# A minibinder against isopentenyl-diphosphate Delta-isomerase

The starting design is a 68-residue minibinder that lays its third strand alongside a strand of the target, isopentenyl-diphosphate Delta-isomerase from an unclassified Sodalis. Every structure and outcome here is computed, not measured.

Target sequence: MALTEVILVDERDQAVGTMEKLQAHREGALHRAVTVYLFNPDGQLLLQQRAREKYHCGGLWSNTCCSHPLPAEESAAAARRRLFEEMGLRVEMTPVFQLYYRLPLPEGLIEHEFGHVFFGITAQTPAPDPAEAMAWRWQTLPAAAAQLAREPASFTPWFRLTMDRIPEYHTAFMRARPIG

Starting binder sequence: MRDFSPEDRARVERIIEAIVERSRGAEVEVEVERVDGNAFMVHAKIRNADGNVTDVLIILAHASRYRQ

A model of the two together, with the target as the first chain:
């Protein structure tokens, strides 16, 4: 079993230590995370279907990439590294909002994260690592929301709880970017 | 509908205060909603004097009366 450490943080998002990833989820220890939403120029969101073998939420659909900084790693660097590792993409990204959540998960695990959320635009086709993602698709935000409403159990809990805010953030992000 | 536990309210306040401090916030807008039967979402928009906005979403889901 591979051991990956996460950065433990306090509620101020200040690093206070490290812990092995699975143990952090068993204890509900607050740790730093990164979350990526990529859009194509037409405004469709890139979804990934998590590989079945992932330690939690395997087989579920989610935003483009979710992961954790390694010890001493900056959040933007972690987002770039993991986007490449999971989806085979190198894309410029912009921090958009911060996300704190504490969510019970199956089998006694707890997702307790202080997250940094990044948006980016690309027309590239992903080349996922099959150990990380088993499928991907571009989908409009309204279609993703409709599918979520029909089949909430097919999506990760964090995607379900945040999706209704994503169109607002996407609109603001697109207005702030130069055309062309 | 169920209000925040005192513990959760204090947690939300600490998180928002830390972001206000970090961003040098001058104005804070806060909305609270129940997003399903067991979770609350707090959306804070924190604007500094230069007009830059930091958005934070805080989501707390609970299995007990005071953890919901």
């Amino acid at each position: 079993m591979a051991l990956t450490e996460v950065i433990l943080v306090d509620e101020r998002d200040q690093a206070v230590g490290t812990m092995e990833k699975l143990q952090a989820h068993r204890e509900g220890a607050l740790h730093r995370a990164v979350t990526v939403y990529l859009f194509n120029p037409d405004g469709q969101l890139l979804l990934q279907q998590r590989a079945r073998e992932k330690y939690h939420c395997g087989g579920l659909w989610s935003n483009t990439c979710c992961s954790h900084p390694l010890p001493a790693e900056e959040s933007a660097a972690a987002a770039r590294r993991r986007l490449f590792e999971e989806m085979g993409l190198r894309v410029e990204m912009t921090p958009v909002f911060q996300l704190y959540y504490r969510l019970p998960l199956p089998e006694g695990l707890i997702e307790h994260e202080f997250g940094h959320v990044f948006f980016g635009i690309t027309a590239q086709t992903p080349a996922p690592d099959p150990a990380e993602a088993m499928a991907w698709r571009w989908q409009t935000l309204p279609a993703a929301a409709a599918q979520l409403a029909r089949e909430p159990a097919s999506f990760t809990p964090w995607f379900r709880l945040t999706m209704d805010r994503i169109p607002e953030y996407h609109t603001a992000f697109m207005r702030a970017r130069p055309i062309g | 509908m169920r209000d925040f536990s005192p513990e959760d309210r204090a947690r939300v306040e600490r998180i928002i205060e830390a972001i206000v401090e970090r961003s040098r916030g001058a104005e804070v807008e806060v909305e609270v909603e129940r997003v399903d039967g067991n979770a609350f979402m707090v959306h804070a928009k924190i604007r500094n004097a230069d007009g830059n906005v930091t958005d934070v979403l805080i989501i707390l889901a609970h299995a007990s009366r005071y953890r919901q």

Binder D55, L57, I59 and A61 make backbone hydrogen bonds along target Q98, Y100 and R102. On one side of this pairing, the binder's first helix covers target Y100 and reaches the loop carrying target E11 and R12. On the other, the binder's sheet meets a target helix bearing L161, R165, E168 and Y169.

All mutations are in the binder. Each mutant is built on and compared with the working design, the best so far, which is initially the starting design.

## H43L, V56A, I58R and A61L

H43, on the second strand, hydrogen-bonds to target R165 and Y169. On the third strand, V56 rests on target Q98, I58 on target Y100, and A61 pairs with the backbone of target R102.

Following these mutations, the target is predicted to be bound far worse than by the working design, which stays. The mutant has no reliable placement on the target. Losing the histidine's hydrogen bonds or putting a charge where isoleucine covered a ring could each contribute.

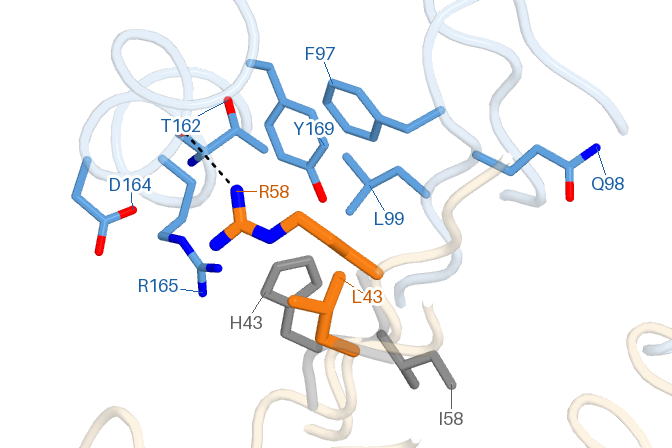
Binder I58R and H43L near target Q98, R165 and Y169, with old side chains gray, new ones orange and target residues blue. Throughout, dashed lines are the polar contacts of just the one model drawn; the text follows the consensus of the predictions, so the two can differ.

## I15L and E33Q

Helix residue I15 lies against target E11 and Y100, and E33, on the first strand, forms a salt bridge with target R165.

Consider this pair, which is predicted to weaken binding greatly and is dropped. L15 keeps the same partners, Q33 offers target R165 only a neutral hydrogen bond, and binder R11 loses its hydrogen bond to target Y100. A weaker attraction to the arginine or a subtly reseated helix may explain the cost.

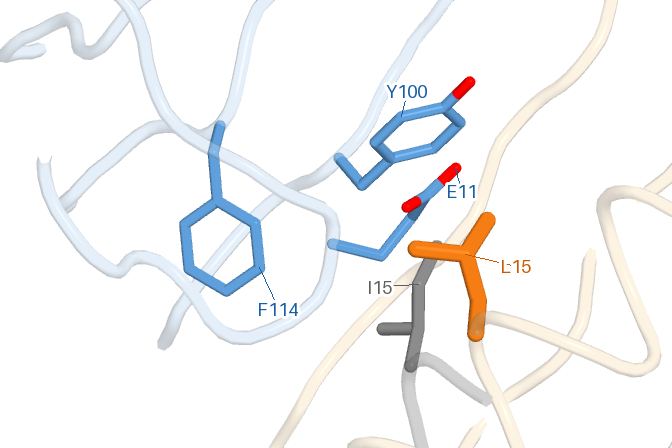
Binder I15L beside target E11, Y100 and F114.

## I19V, R22E, V56P and L57I

In the helix, I19 grazes target Q98 and F114, while R22 hydrogen-bonds to target Q98 and the backbone of target R12. V56 leans on target Q98, and L57 packs against target F97 and R165 while pairing with the target strand.

The computed verdict is strongly destabilizing for binding, so nothing is kept. No convincing complex emerges. Proline is a natural suspect, since it lacks an amide hydrogen and distorts strands, but it is not tested alone.

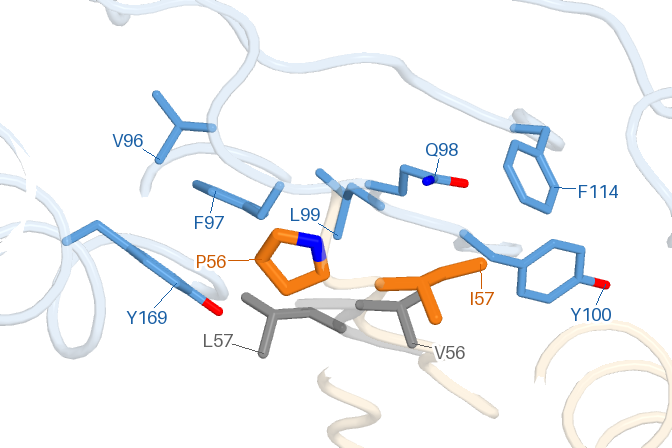
Binder L57I and V56P, laid onto the earlier design's pose, near target F97, Q98 and Y100.

## R11I, R14I, L57M and L60Y

Binder R11 and R14 both form salt bridges with target E11, and R11 also contacts target Y100. L57 sits against target F97 and R165, and L60 against target Y100.

If the binder is given these mutations, it is expected to bind far worse, and they are set aside. Its position on the target becomes uncertain. Both salt bridges to target E11 are removed as the pairing strand is altered, so the cause could lie in either place.

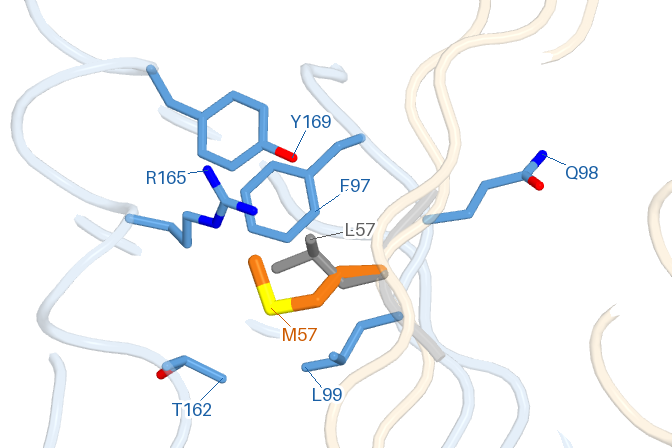
Binder L57M among target F97, L99, R165 and Y169.

## R14Y and I59V

R14 pairs its charge with target E11, while I59, in the third strand, packs against target L99 and L161.

The sequence containing both is predicted to bind much more loosely and is discarded. Y14 lies on target E11 and hydrogen-bonds to target R12, but cannot make a salt bridge. V59 keeps the backbone pairing and target L161, exchanging target L99 for Y101. The lost charge pair and shorter side chain are both plausible costs.

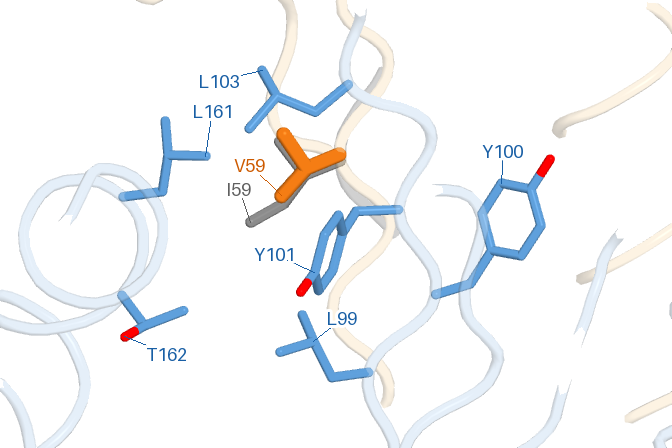
Binder I59V near target L99, Y101 and L161.

## I15N and L57W

I15 meets target E11 and Y100 from the helix, and L57 meets target F97 and R165 from the strand.

Following these mutations, modelled binding is far worse, and the working design is unchanged. No dependable pose is found. Asparagine may be too polar for the face of target Y100, and tryptophan too large for the space beside target F97.

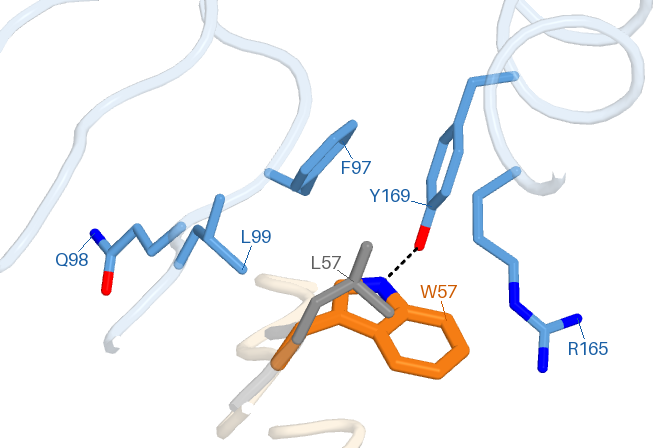
Binder L57W near target F97, R165 and Y169.

## E31I, D36Q, M41L and A61P

On the first strand, E31 forms a salt bridge with target R165 and D36 skims target L161. M41, on the second, packs against target R165, and A61 pairs with target R102.

Consider this set, which the prediction strongly disfavors and which is left behind. L41 still touches target R165, but I31 and Q36 find no lasting partner. P61 merely brushes target R102 and P104, its backbone hydrogen bond gone. Fraying at this end of the strand pairing is a likely contributor.

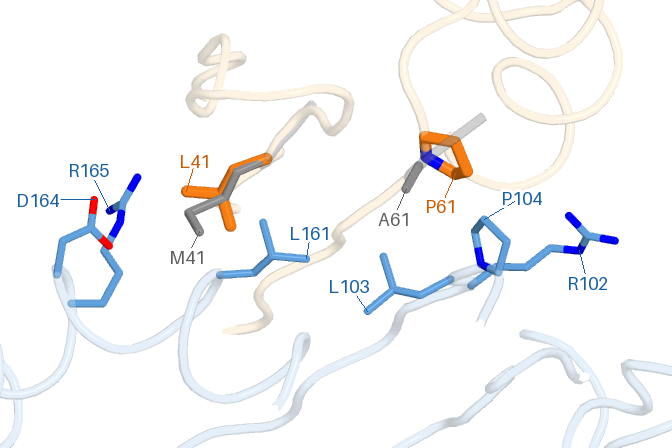
Binder A61P and M41L with target R102, P104 and R165.

## R22M, D36E, L60F and R67M

R22 hydrogen-bonds to target R12 and Q98, D36 lightly touches target L161, and L60 rests on target Y100. R67, in the tail, has no consistent partner.

The predicted effect is strongly destabilizing, and the mutant is dropped. It cannot be docked with confidence. Methionine cannot reproduce the arginine's hydrogen bonds, and phenylalanine may crowd target Y100, though neither explanation is isolated.

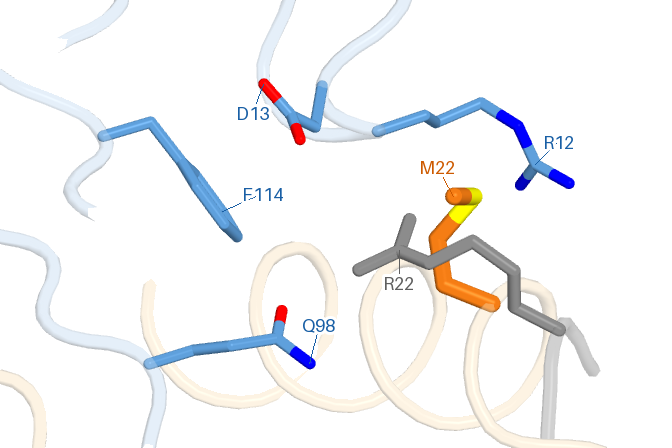
Binder R22M, laid onto the earlier design's pose, near target R12, D13 and Q98.

## V12A and I19V

Both are in the helix, where binder V12 makes no regular target contact and I19 only grazes target Q98 and F114.

If the binder is given this pair, it is predicted to bind better, and this becomes the working design. The new residues touch the target no more than the old. Elsewhere, binder I15 gains target F114, H43 packs on target Y169, and D55 loses its hydrogen bond to that tyrosine. Smaller side chains may let the helix settle differently, but the effect appears indirect.

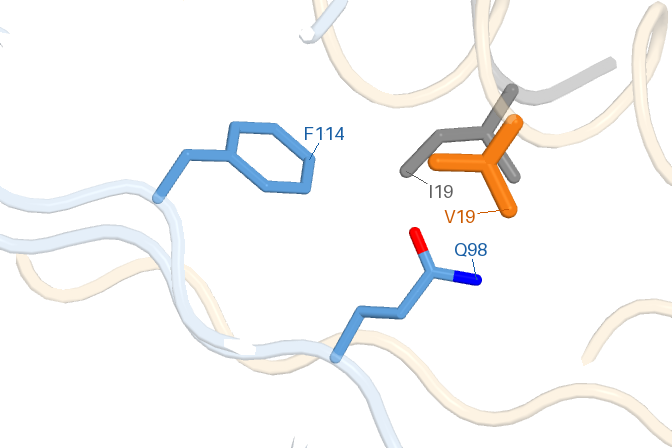
Binder I19V beside target Q98 and F114.

## R11M, I15V, E33D and Y66R

Binder R11 engages target E11 and Y100, and I15 now lies on target Y100 and F114. E33 pairs with target R165, and Y66, in the tail, rests on target P104.

The sequence containing these mutations is predicted to bind more loosely and is not kept. V15 and D33 retain their partners, and binder D8 gains a salt bridge with target R102. However, M11 keeps only its packing on target Y100, and R66 leaves target P104. Those losses may outweigh the gain.

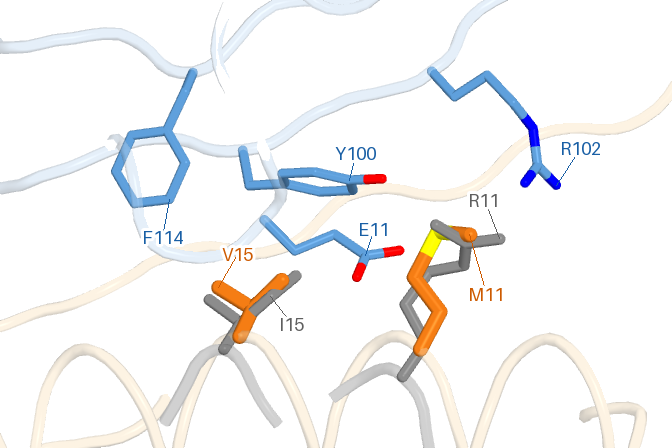
Binder R11M and I15V near target E11, Y100 and F114.

## R22V, H43D, D55T and L57V

R22 hydrogen-bonds to target R12 and Q98, and H43 to target R165 and Y169. On the pairing strand, D55 sits near the like-charged target E168, and L57 packs against target F97, R165 and Y169.

Following these mutations, the target is expected to be bound about as well as by the working design, which stays. V22 loses its hydrogen bonds, while D43 forms a salt bridge with target R165 as binder E31 loses its own. T55 removes the repulsion and packs on target F97, and V57 adds target L99, both keeping their backbone pairing. Gains and losses may cancel.

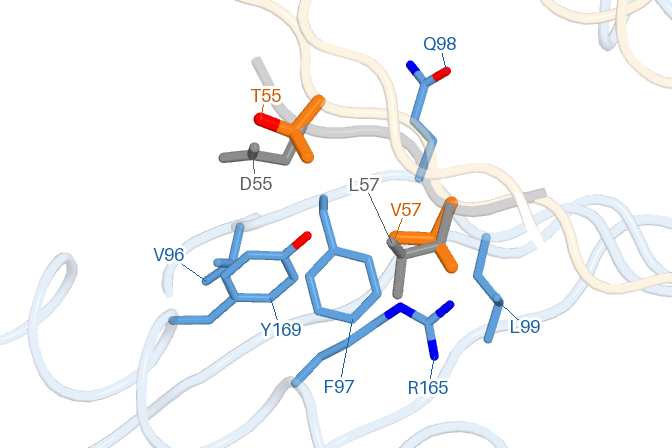
Binder L57V and D55T near target F97, Q98, L99 and Y169.

## E21A and H43D

Helix residue E21 has no persistent target contact in the working design, and H43 lies against target R165 and Y169.

Consider this pair, which is computed to worsen binding greatly and is discarded. A21 remains out of contact. D43 bridges to target R165, but loses target Y169 and approaches the like-charged target E168, while binder E31 again loses its salt bridge. Since H43D was just tolerated, its neighbors may matter, or E21 may do more than its contacts show.

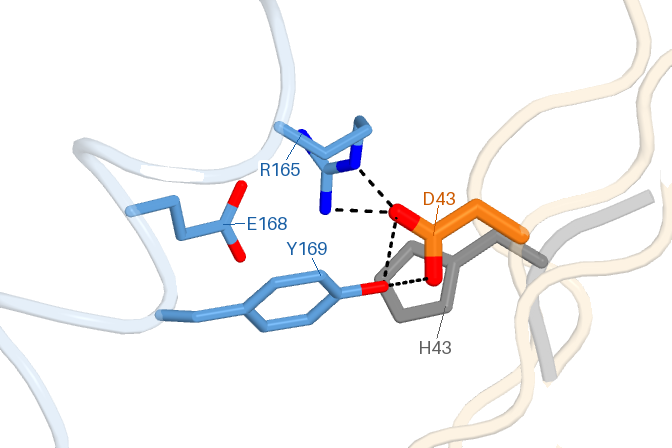
Binder H43D among target R165, E168 and Y169.

## R14H, I15N, E33S and V56Y

R14 and E33 form salt bridges with target E11 and R165, respectively. I15 covers target Y100 and F114, and V56 touches target Q98.

The modelled verdict is strongly destabilizing, so the working design stands. H14 and S33 lose their salt bridges, and N15 loses target F114. Y56 spreads across target Q98, Y100 and F114, but that extra packing apparently cannot offset the losses, and may itself disturb the helix.

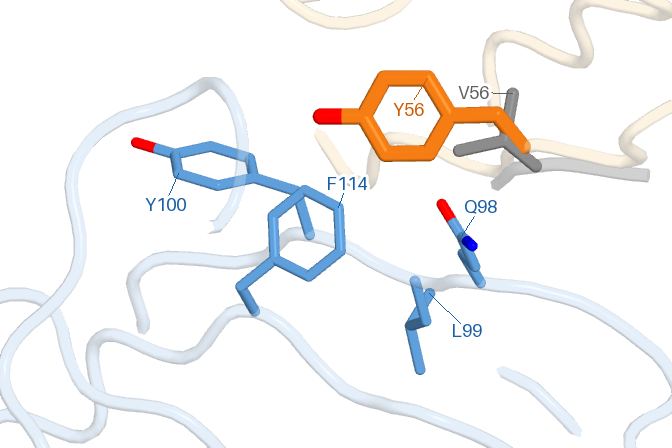
Binder V56Y with target Q98, Y100 and F114.

## F4L, R11E, G37D and H43D

Loop residues F4 and G37 have no steady hold on the target. Binder R11 forms a salt bridge with target E11 and contacts target Y100, while H43 hydrogen-bonds to target R165 and Y169.

If the binder is given these mutations, it is predicted to bind better, and all are carried forward. L4 and D37 remain uninvolved. Binder E11 still packs on and hydrogen-bonds to target Y100 and, along with binder D8, now forms a salt bridge with target R102. This plausibly outweighs its proximity to target E11, which binder R14 still engages. D43 makes the same contacts as it did alongside E21A, with the opposite outcome, so it cannot simply be credited.

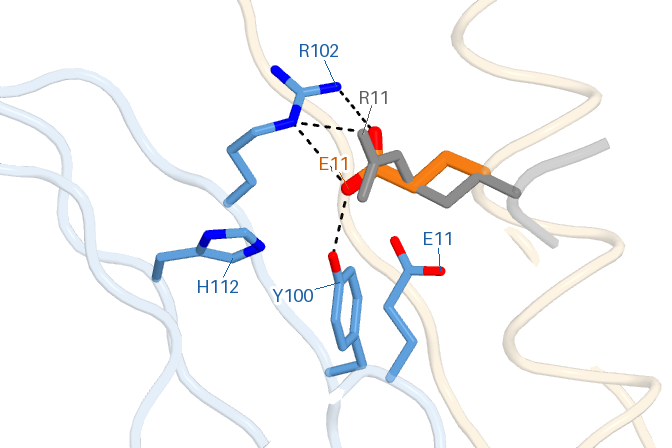
Binder R11E near target E11, Y100 and R102.

## L60H and A63L

L60, on the third strand, packs on target Y100 and R102, and A63, in the following loop, touches target P104.

The sequence containing this pair is predicted to bind much more loosely and is dropped. H60 now pairs with the backbone of target Y100 and faces target Y101 and L161, much as binder I59 or its valine replacement did, suggesting a slipped strand register. L63 loses contact, and binder D8 loses its salt bridge to target R102.

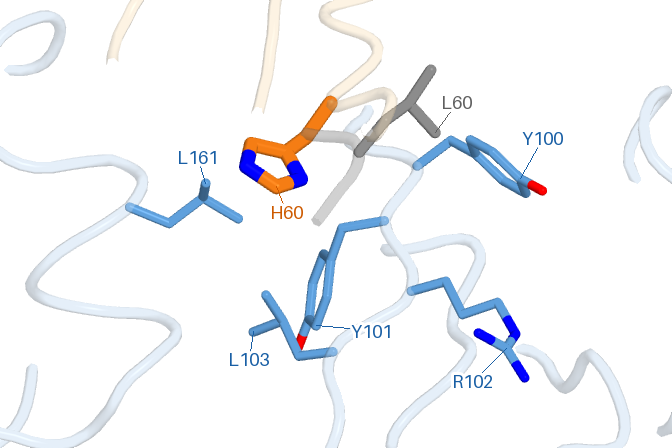
Binder L60H near target Y100, Y101, R102 and L161.

## What the target wants

The best design carries F4L, R11E, V12A, I19V, G37D and H43D. It is predicted to bind far better than the start, with a confidently modelled interface.

Final binder sequence: MRDLSPEDRAEAERIIEAVVERSRGAEVEVEVERVDDNAFMVDAKIRNADGNVTDVLIILAHASRYRQ

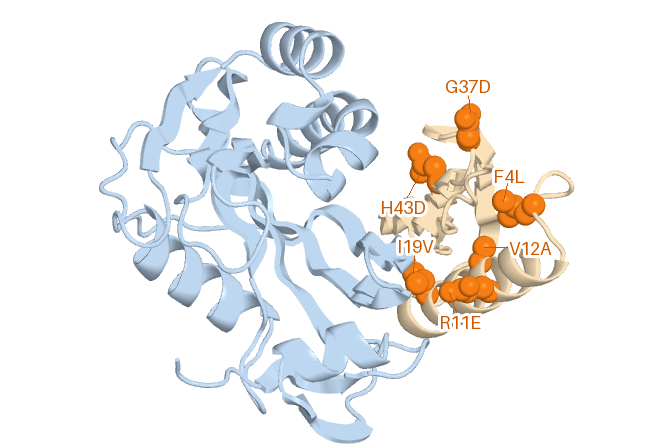
The whole final complex, target pale blue and binder pale orange, with side chains that differ from the start as orange spheres.

The predictions favor an unbroken binder strand from 55 to 61, paired with target Q98, Y100 and R102. They favor aliphatic side chains along it: leucine at 57, where valine is tolerated in one combination, and isoleucine at 59, facing target L161. Binder I58 and L60, with I15 from the helix, provide nonpolar cover for target Y100.

Around this core, the predictions favor matched charges: acids at binder 8 and 11 for target R102, arginine at 14 for target E11, and an acid at 33 for target R165. Aspartate at 43 also reaches target R165, but its value depends on context. The best design keeps binder E21 and R22 beside target R12, K45 against target E168, and small residues at 12 and 19.

The predictions disfavor mutants with proline in the pairing strand, bulkier replacements at 57 or 60, asparagine at 15, or loss of the charge at 14 or 33. Each of these came with other mutations, so they are cautions rather than isolated effects.